# A helical minibinder against a Pontibacter putative membrane protein

The target is a putative membrane protein from Pontibacter, or possibly one domain of it. Its binding site consists of helical surface and an adjoining loop, which a 65-residue minibinder meets with its second helix. Every mutation below lies in that binder helix. All structures and binding outcomes described here come from computation, not measurement.

Target sequence: MKRAKDLRWRLLLLFVPLAFLAACDDDDDDDIDLPRLTAQEFVQRAAASDMFEIQTGNMALQKSTMQEVRDFAQEIVTDHTASSQELMTLAQQKNLQVPTTLPQDKQAIVSRLDGKTGVPFDKDFADVQEEAHEDAVELYEQAVEDLDDAELRAFAQKTLPALRMHLDHARELDDMTDAL

Starting binder sequence: MYSEKFKELFEKLKHILTVTIPDLLEQLEESEGDERISGFVIAQIIIASMRAESAILMMIGELKK

Backbone model:
């Protein structure tokens, strides 16, 4: 006859303060908090990055006679075409939009590189590649932290080691071309 | 005689041109009236075309060895 309804009611009261704290956890998430990366933003930026790397890598294979530049260009073209194909498959499955053109700022870099030959091209290409891979590593690290979609997050996590290796190689290439 | 790497690149190029791109072109025809699907297929054609260019450039490099 004495049932522990008091115990359940006490547990409910304990959860009410916790739920009340969660409800009153008005994170003052002002505009100064870092914005979360969305799946659509990730796909757009990652696909544009892949297009940029493939396009500039093909340019280096066409224009450069420096074997180290050509070897790096082959590496990034090979890996970014593979990752782009996987990314586009995920985007299709999730009904996310992919870009068909480079953003204007990246198109300006392509035009700048295309205007150069020889050592000036090799130097600028290496510098461009270091910066682009720093940005790609940051984007993919943010994706691992922010994305709610488990498959896109797993794709980002799987791809990060290759991007970090590319960045290391790009830094070595930049050091080498600086010495020219 | 062509190197083994040249032959490998040629088989990749041949597959892109005779299988991958034709399949994408068929998908593009089938997507008429659906701008989102058409846009996605066009993006895949762009990537496939870039891969074909890469294979050609690497084959040229093999000939210069």
């Amino acid at each position: 006859m004495k049932r522990a309804k008091d115990l359940r009611w006490r547990l409910l009261l304990l959860f009410v303060p916790l739920a009340f704290l969660a409800a009153c956890d008005d994170d003052d998430d002002d505009d100064i908090d870092l914005p979360r990366l969305t799946a659509q933003e990730f796909v757009q930026r990652a696909a544009a990055s892949d297009m940029f790397e493939i396009q500039t890598g093909n340019m280096a294979l066409q224009k450069s006679t420096m074997q180290e530049v050509r070897d790096f260009a082959q590496e990034i073209v090979t890996d970014h075409t593979a990752s782009s194909q996987e990314l586009m498959t995920l985007a299709q499955q999730k009904n996310l939009q992919v870009p068909t053109t480079l953003p204007q700022d990246k198109q300006a870099i392509v035009s700048r590189l295309d205007g150069k030959t020889g050592v000036p091209f090799d130097k600028d290409f290496a510098d461009v590649q270091e910066e682009a891979h720093e940005d790609a590593v940051e984007l993919y690290e943010q994706a691992v932290e922010d994305l709610d979609d488990a498959e896109l997050r797993a794709f980002a996590q799987k791809t990060l080691p290759a991007l970090r290796m590319h960045l290391d190689h790009a830094r070595e290439l930049d050091d080498m071309t600086d010495a020219l | 005689m062509y190197s083994e790497k040249f032959k490998e690149l040629f088989e990749k190029l041949k597959h892109i041109l005779t299988v991958t791109i034709p399949d994408l072109l068929e998908q593009l025809e089938e997507s008429e009236g659906d701008e989102r699907i058409s846009g996605f297929v066009i993006a895949q054609i762009i990537i496939a075309s870039m891969r074909a260019e890469s294979a050609i450039l690497m084959m040229i490099g093999e000939l210069k060895k």

Each mutant is made from the best design so far, called the template, and compared with it.

## 1. Serine in place of Arg36

Serine in place of Arg36 is predicted to impair binding. The arginine lies against target Gln97 and hydrogen-bonds to the backbone of Asn95. The mutant cannot be placed reliably on the target, so the cause remains uncertain. The template keeps its arginine.

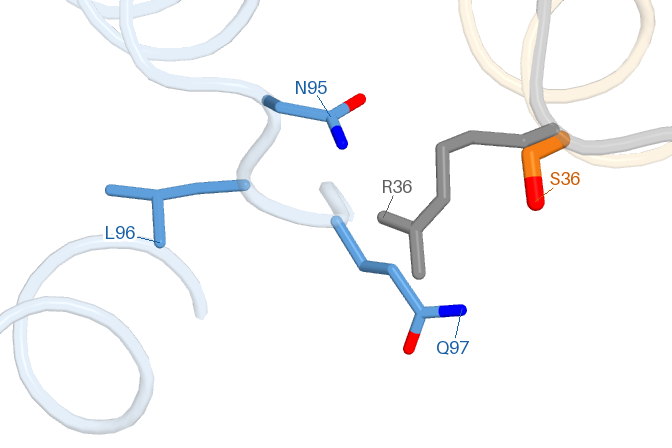
Serine (orange) in place of Arg36 (gray), overlaid on the template's pose, with target Asn95, Leu96 and Gln97 in blue. Dashes in these pictures mark polar contacts in a single prediction; the text goes by what most predictions agree on, which may be fewer bonds.

## 2. Histidine in place of Leu57

With histidine in place of Leu57, the mutant comes out behind in the prediction. Leucine rests on target Asn58, Leu61 and Gln62, whereas the histidine mutant has no dependable bound model. A flat, polar ring may suit this patch less well than an aliphatic group.

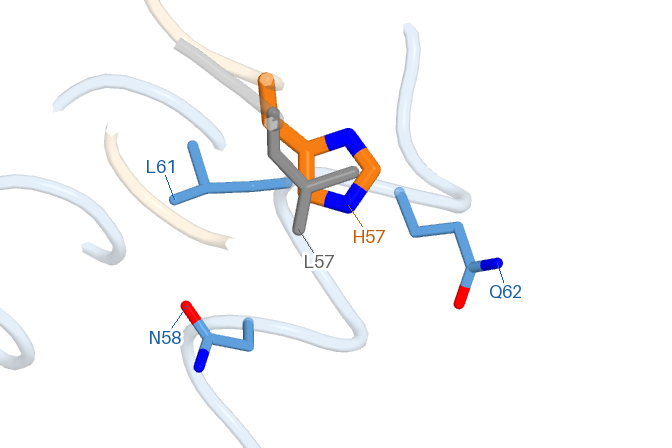
Histidine in place of Leu57, beside target Asn58, Leu61 and Gln62.

## 3. Glutamine in place of Phe40, leucine in place of Met50

Together, these mutations are computed to be favorable. Phe40 lies against target Met88, Gln92 and Val98; glutamine instead hydrogen-bonds to the loop backbone at Leu96. Leu50 preserves methionine's contact with target Ile54 and its backbone hydrogen bond to Asn58. Elsewhere, binder Ile47 reaches target Met51, and binder Met58 reaches target Val77. This comparison cannot divide the credit, and both mutations enter the template.

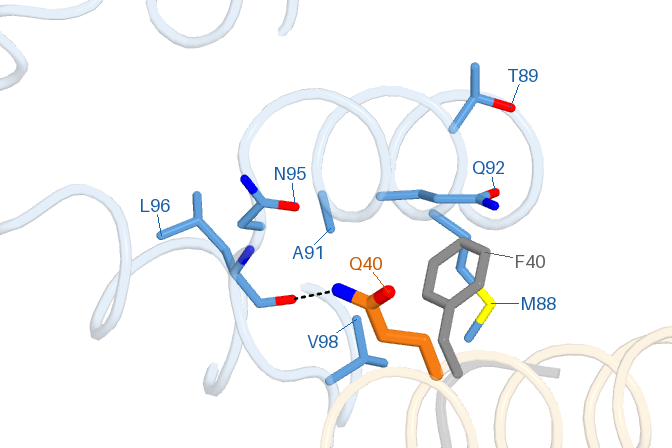
Glutamine in place of Phe40, with target Met88, Gln92, Leu96 and Val98.

## 4. Leucine in place of Ala43

The modelled interaction gets weaker with leucine in place of Ala43. Alanine touches only target Val98, and leucine adds Met51 and Met88, but binder Met58 loses target Val77. The branched side chain may shift the helix, gaining local contact at a cost farther along.

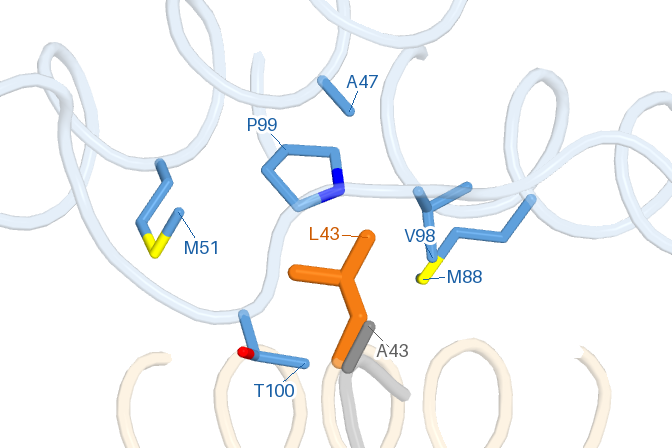
Leucine in place of Ala43, among target Met51, Met88 and Val98.

## 5. Glutamine in place of Arg36

Glutamine in place of Arg36 leaves predicted binding about the same. In this template, arginine contacts only target Gln97. Glutamine also touches Asn95 and hydrogen-bonds to its backbone, perhaps merely replacing a bond to water. The template is unchanged.

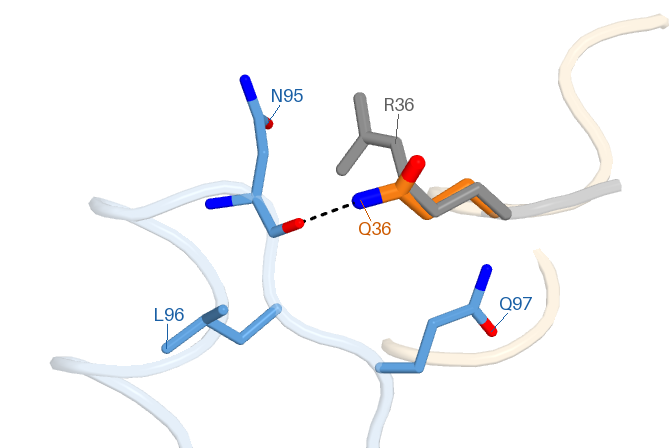
Glutamine in place of Arg36, near target Asn95, Leu96 and Gln97.

## 6. Aspartate in place of Leu50, isoleucine in place of Leu57

This double mutant is far inferior by the score. In the template, Leu50 covers target Ile54, and Leu57 meets target Asn58, Leu61 and Gln62; the mutant gives no trustworthy complex. Burying a carboxylate against Ile54 would probably be costly, and isoleucine favors a helix less than leucine does, but the two effects cannot be separated.

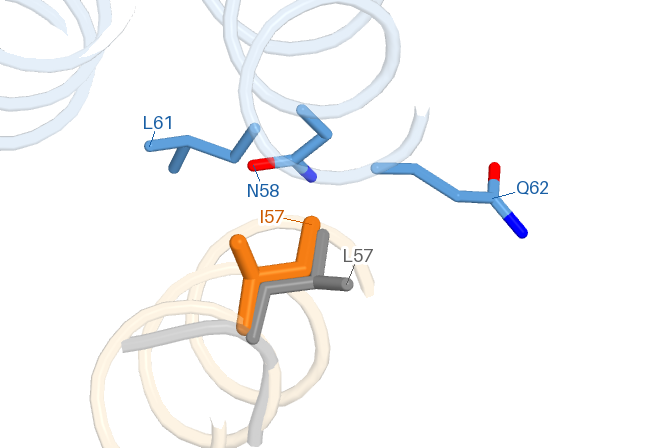
Isoleucine in place of Leu57, overlaid on the template's pose, with target Asn58, Leu61 and Gln62.

## 7. Leucine in place of Gln44, histidine in place of Leu50

The pair is predicted to impair binding severely. Gln44 normally touches target Met88, and Leu50 target Ile54, but the mutant's placement is too uncertain to assign contacts. As in mutant 6, a polar residue at binder position 50 is a plausible cause, though the accompanying mutation may contribute.

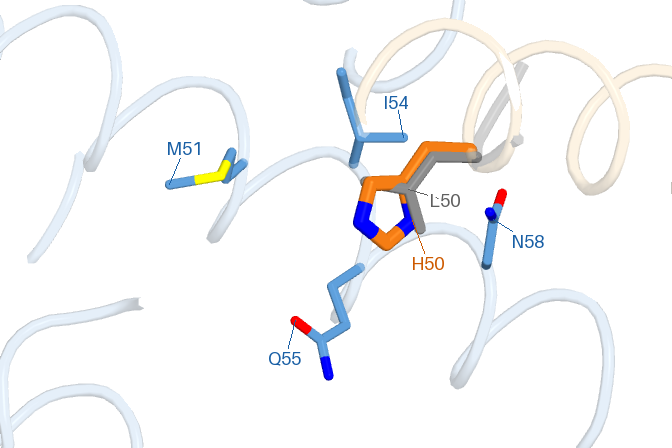
Histidine in place of Leu50, overlaid on the template's pose, with target Met51, Ile54, Gln55 and Asn58.

## 8. Glutamine in place of Leu57

Glutamine in place of Leu57 is computed to be unfavorable. Leucine's fit against target Asn58, Leu61 and Gln62 gives way to an ill-defined complex. Glutamine sits comfortably in helices, so the loss of nonpolar surface is a likelier explanation than a disturbed fold.

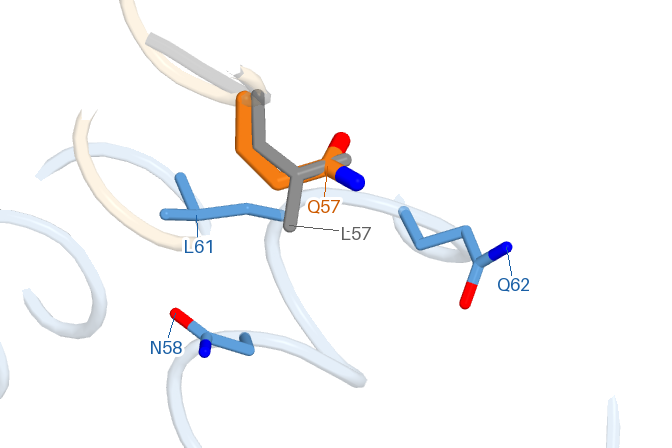
Glutamine in place of Leu57, overlaid on the template's pose, with target Asn58, Leu61 and Gln62.

## 9. Threonine in place of Leu57

The mutant with threonine in place of Leu57 comes out behind in the prediction. Again no reliable bound arrangement emerges. Three polar replacements of different shapes now point the same way, suggesting that the patch around target Leu61 prefers a hydrophobic partner. Leucine stays.

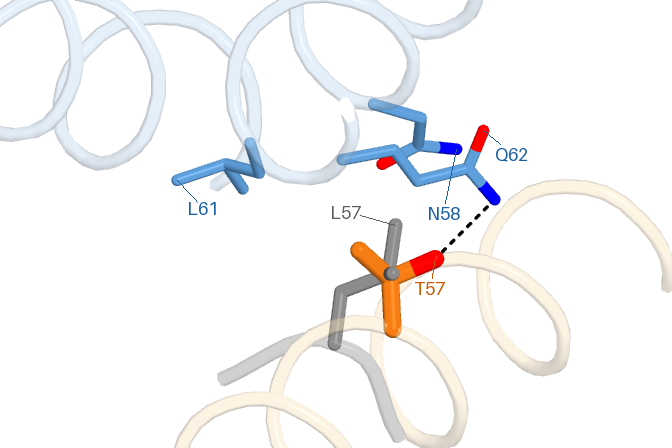
Threonine in place of Leu57, beside target Asn58, Leu61 and Gln62.

## 10. Tyrosine in place of Ala43

With tyrosine in place of Ala43, the modelled interaction gets much stronger. Where alanine reaches only target Val98, tyrosine also contacts Ala47, Met51 and Met88 and hydrogen-bonds to the Ala47 backbone. Binder Arg36 gains target Leu96, and binder Gln40 gains target Met88 and Gln92, although binder Ile47 loses Met88.

Leucine reaches both methionines in mutant 4, so bulk alone is an unlikely explanation. The advantage probably lies in the flat ring, the anchoring hydroxyl, or both. This mutant becomes the template.

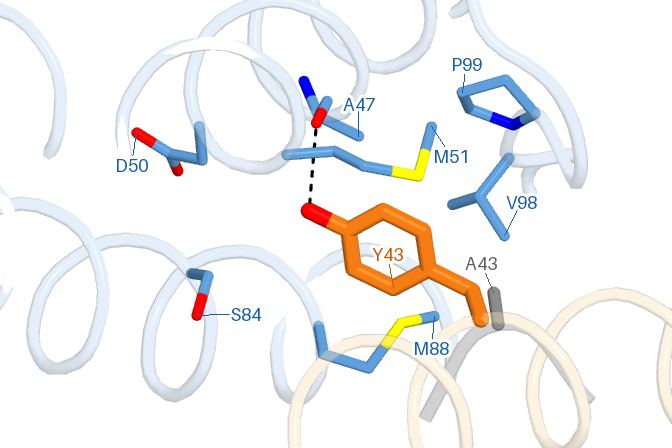
Tyrosine in place of Ala43, among target Ala47, Met51, Met88 and Val98.

## 11. Glutamine in place of Met58

Glutamine in place of binder Met58 is computed to be roughly neutral. Methionine touches target Leu61, Gln74 and Val77; glutamine keeps only Gln74, adding a hydrogen bond to it. Binder Ser54 meanwhile loses its hydrogen bond to target Asn58. Gains and losses appear to cancel, and methionine is retained.

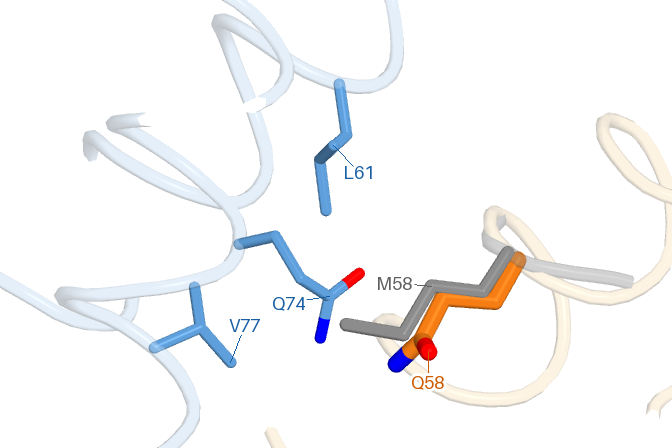
Glutamine in place of Met58, near target Leu61, Gln74 and Val77.

## 12. Threonine in place of Arg36, alanine in place of Arg51

These two mutations are predicted to improve binding. Thr36 still touches target Asn95 and Gln97, but lacks the Leu96 contact and the hydrogen bond to the Asn95 backbone that arginine makes in this template. Ala51 only grazes target Thr81, against which Arg51 rests. Binder Gln44 gains a hydrogen bond to target Gln92 and binder Ser54 reaches target Val77, while binder Met58 leaves target Leu61.

The reduced contacts at the mutated positions do not explain the result; removing two long side chains may let the helix settle differently. Both mutations are carried forward, with their separate contributions unknown.

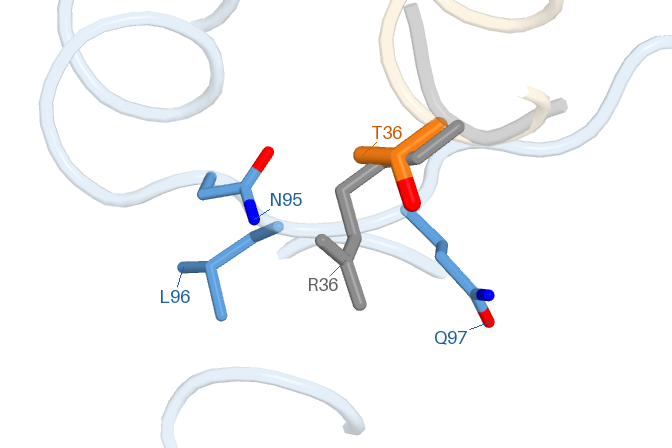
Threonine in place of Arg36, beside target Asn95, Leu96 and Gln97.

## 13. Tyrosines in place of Gln40 and Ile46

The mutant bearing both tyrosines is inferior by the score. Tyr40 keeps glutamine's hydrogen bonds to the backbones of target Ala91 and Leu96 and adds packing against both. Tyr46 retains target Met51 but exchanges Thr100 for a hydrogen bond to Gln55. Binder Tyr43 and Met58 gain contacts, yet Thr36 leaves the target loop and Gln44 loses its bond to target Gln92. Accommodating the rings may cost more than it returns.

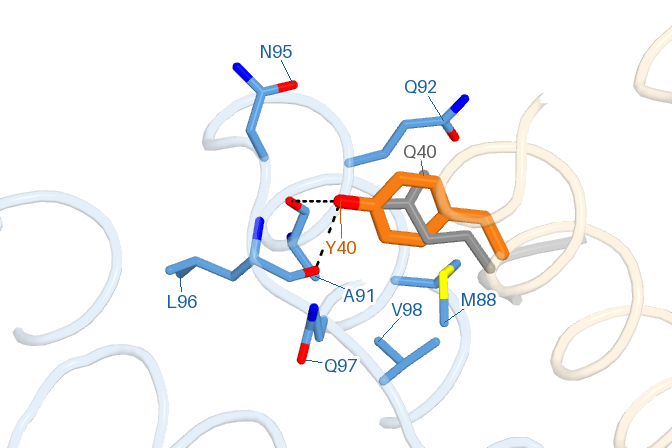
Tyrosine in place of Gln40, with target Met88, Ala91, Gln92, Leu96 and Val98.

## 14. Methionine in place of Leu50

Methionine in place of Leu50 comes out about level in the prediction. Both residues touch target Ile54 and Gln55 and bond through their backbone to Asn58; methionine also reaches target Met51. Either hydrophobic chain seems adequate, hinting that Gln40 matters more in mutant 3, although the background differs. Leucine remains.

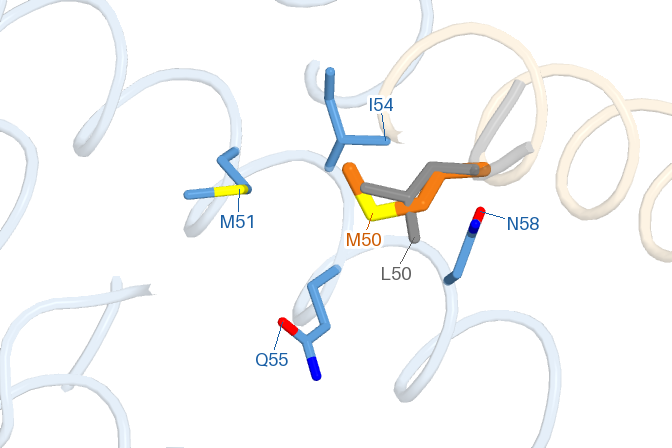
Methionine in place of Leu50, near target Met51, Ile54, Gln55 and Asn58.

## 15. Lysines in place of Ile37 and Gln44

With the two lysines, the modelled interaction is essentially unchanged. Neither residue at binder position 37 makes a lasting target contact. Lys44, like glutamine, touches target Met88 and hydrogen-bonds to Gln92, which may explain the tolerance, although binder Gln40 loses Met88. The template stands.

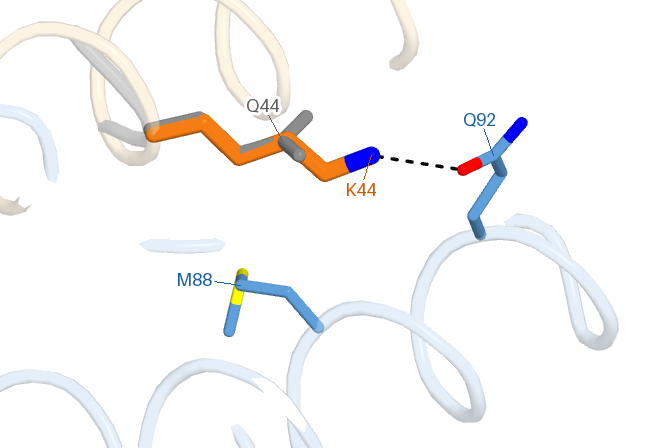
Lysine in place of Gln44, beside target Met88 and Gln92.

## What the target wants from a binder

The best design is mutant 12, which comes out far ahead of the start in the prediction and has a confidently modelled interface. It differs from the start by Thr36, Gln40, Tyr43, Leu50 and Ala51.

Final binder sequence: MYSEKFKELFEKLKHILTVTIPDLLEQLEESEGDETISGQVIYQIIIASLAAESAILMMIGELKK

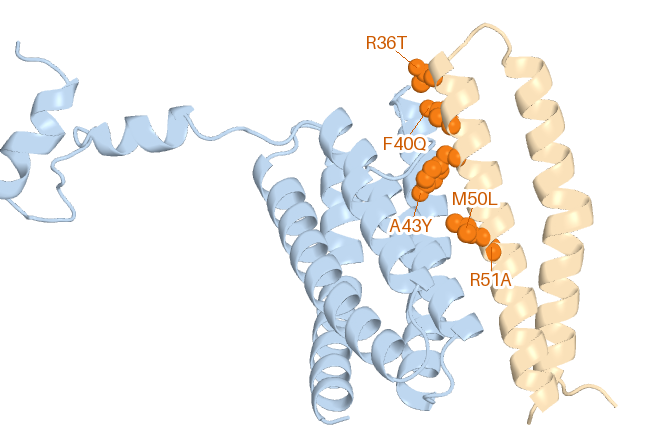
The final complex, with the target pale blue, the binder pale orange and side chains that differ from the start as orange spheres.

The predictions favor a helix with a largely hydrophobic face, supported by hydrogen bonds. Tyrosine at binder position 43 gives the clearest single gain, lying among target Met51, Met88 and Val98 and bonding to the Ala47 backbone. They also favor leucine or methionine at position 50, over target Ile54, and leucine at position 57, against target Leu61. Binder Ile42, Ile46 and Ile47 complete this face.

Among the binder's polar residues, Gln40 bonds to the target backbone, glutamine or lysine at position 44 engages target Gln92, and Glu53 and Ser54, neither varied here, bond to target Asn58. Threonine at position 36 and alanine at 51 are favored as a pair, while position 58 accepts methionine or glutamine.

The predictions disfavor polar residues at binder position 57 and probably at 50, serine at 36, leucine at 43, and paired tyrosines at 40 and 46. Extra contact at one position is best judged by what happens along the rest of the helix.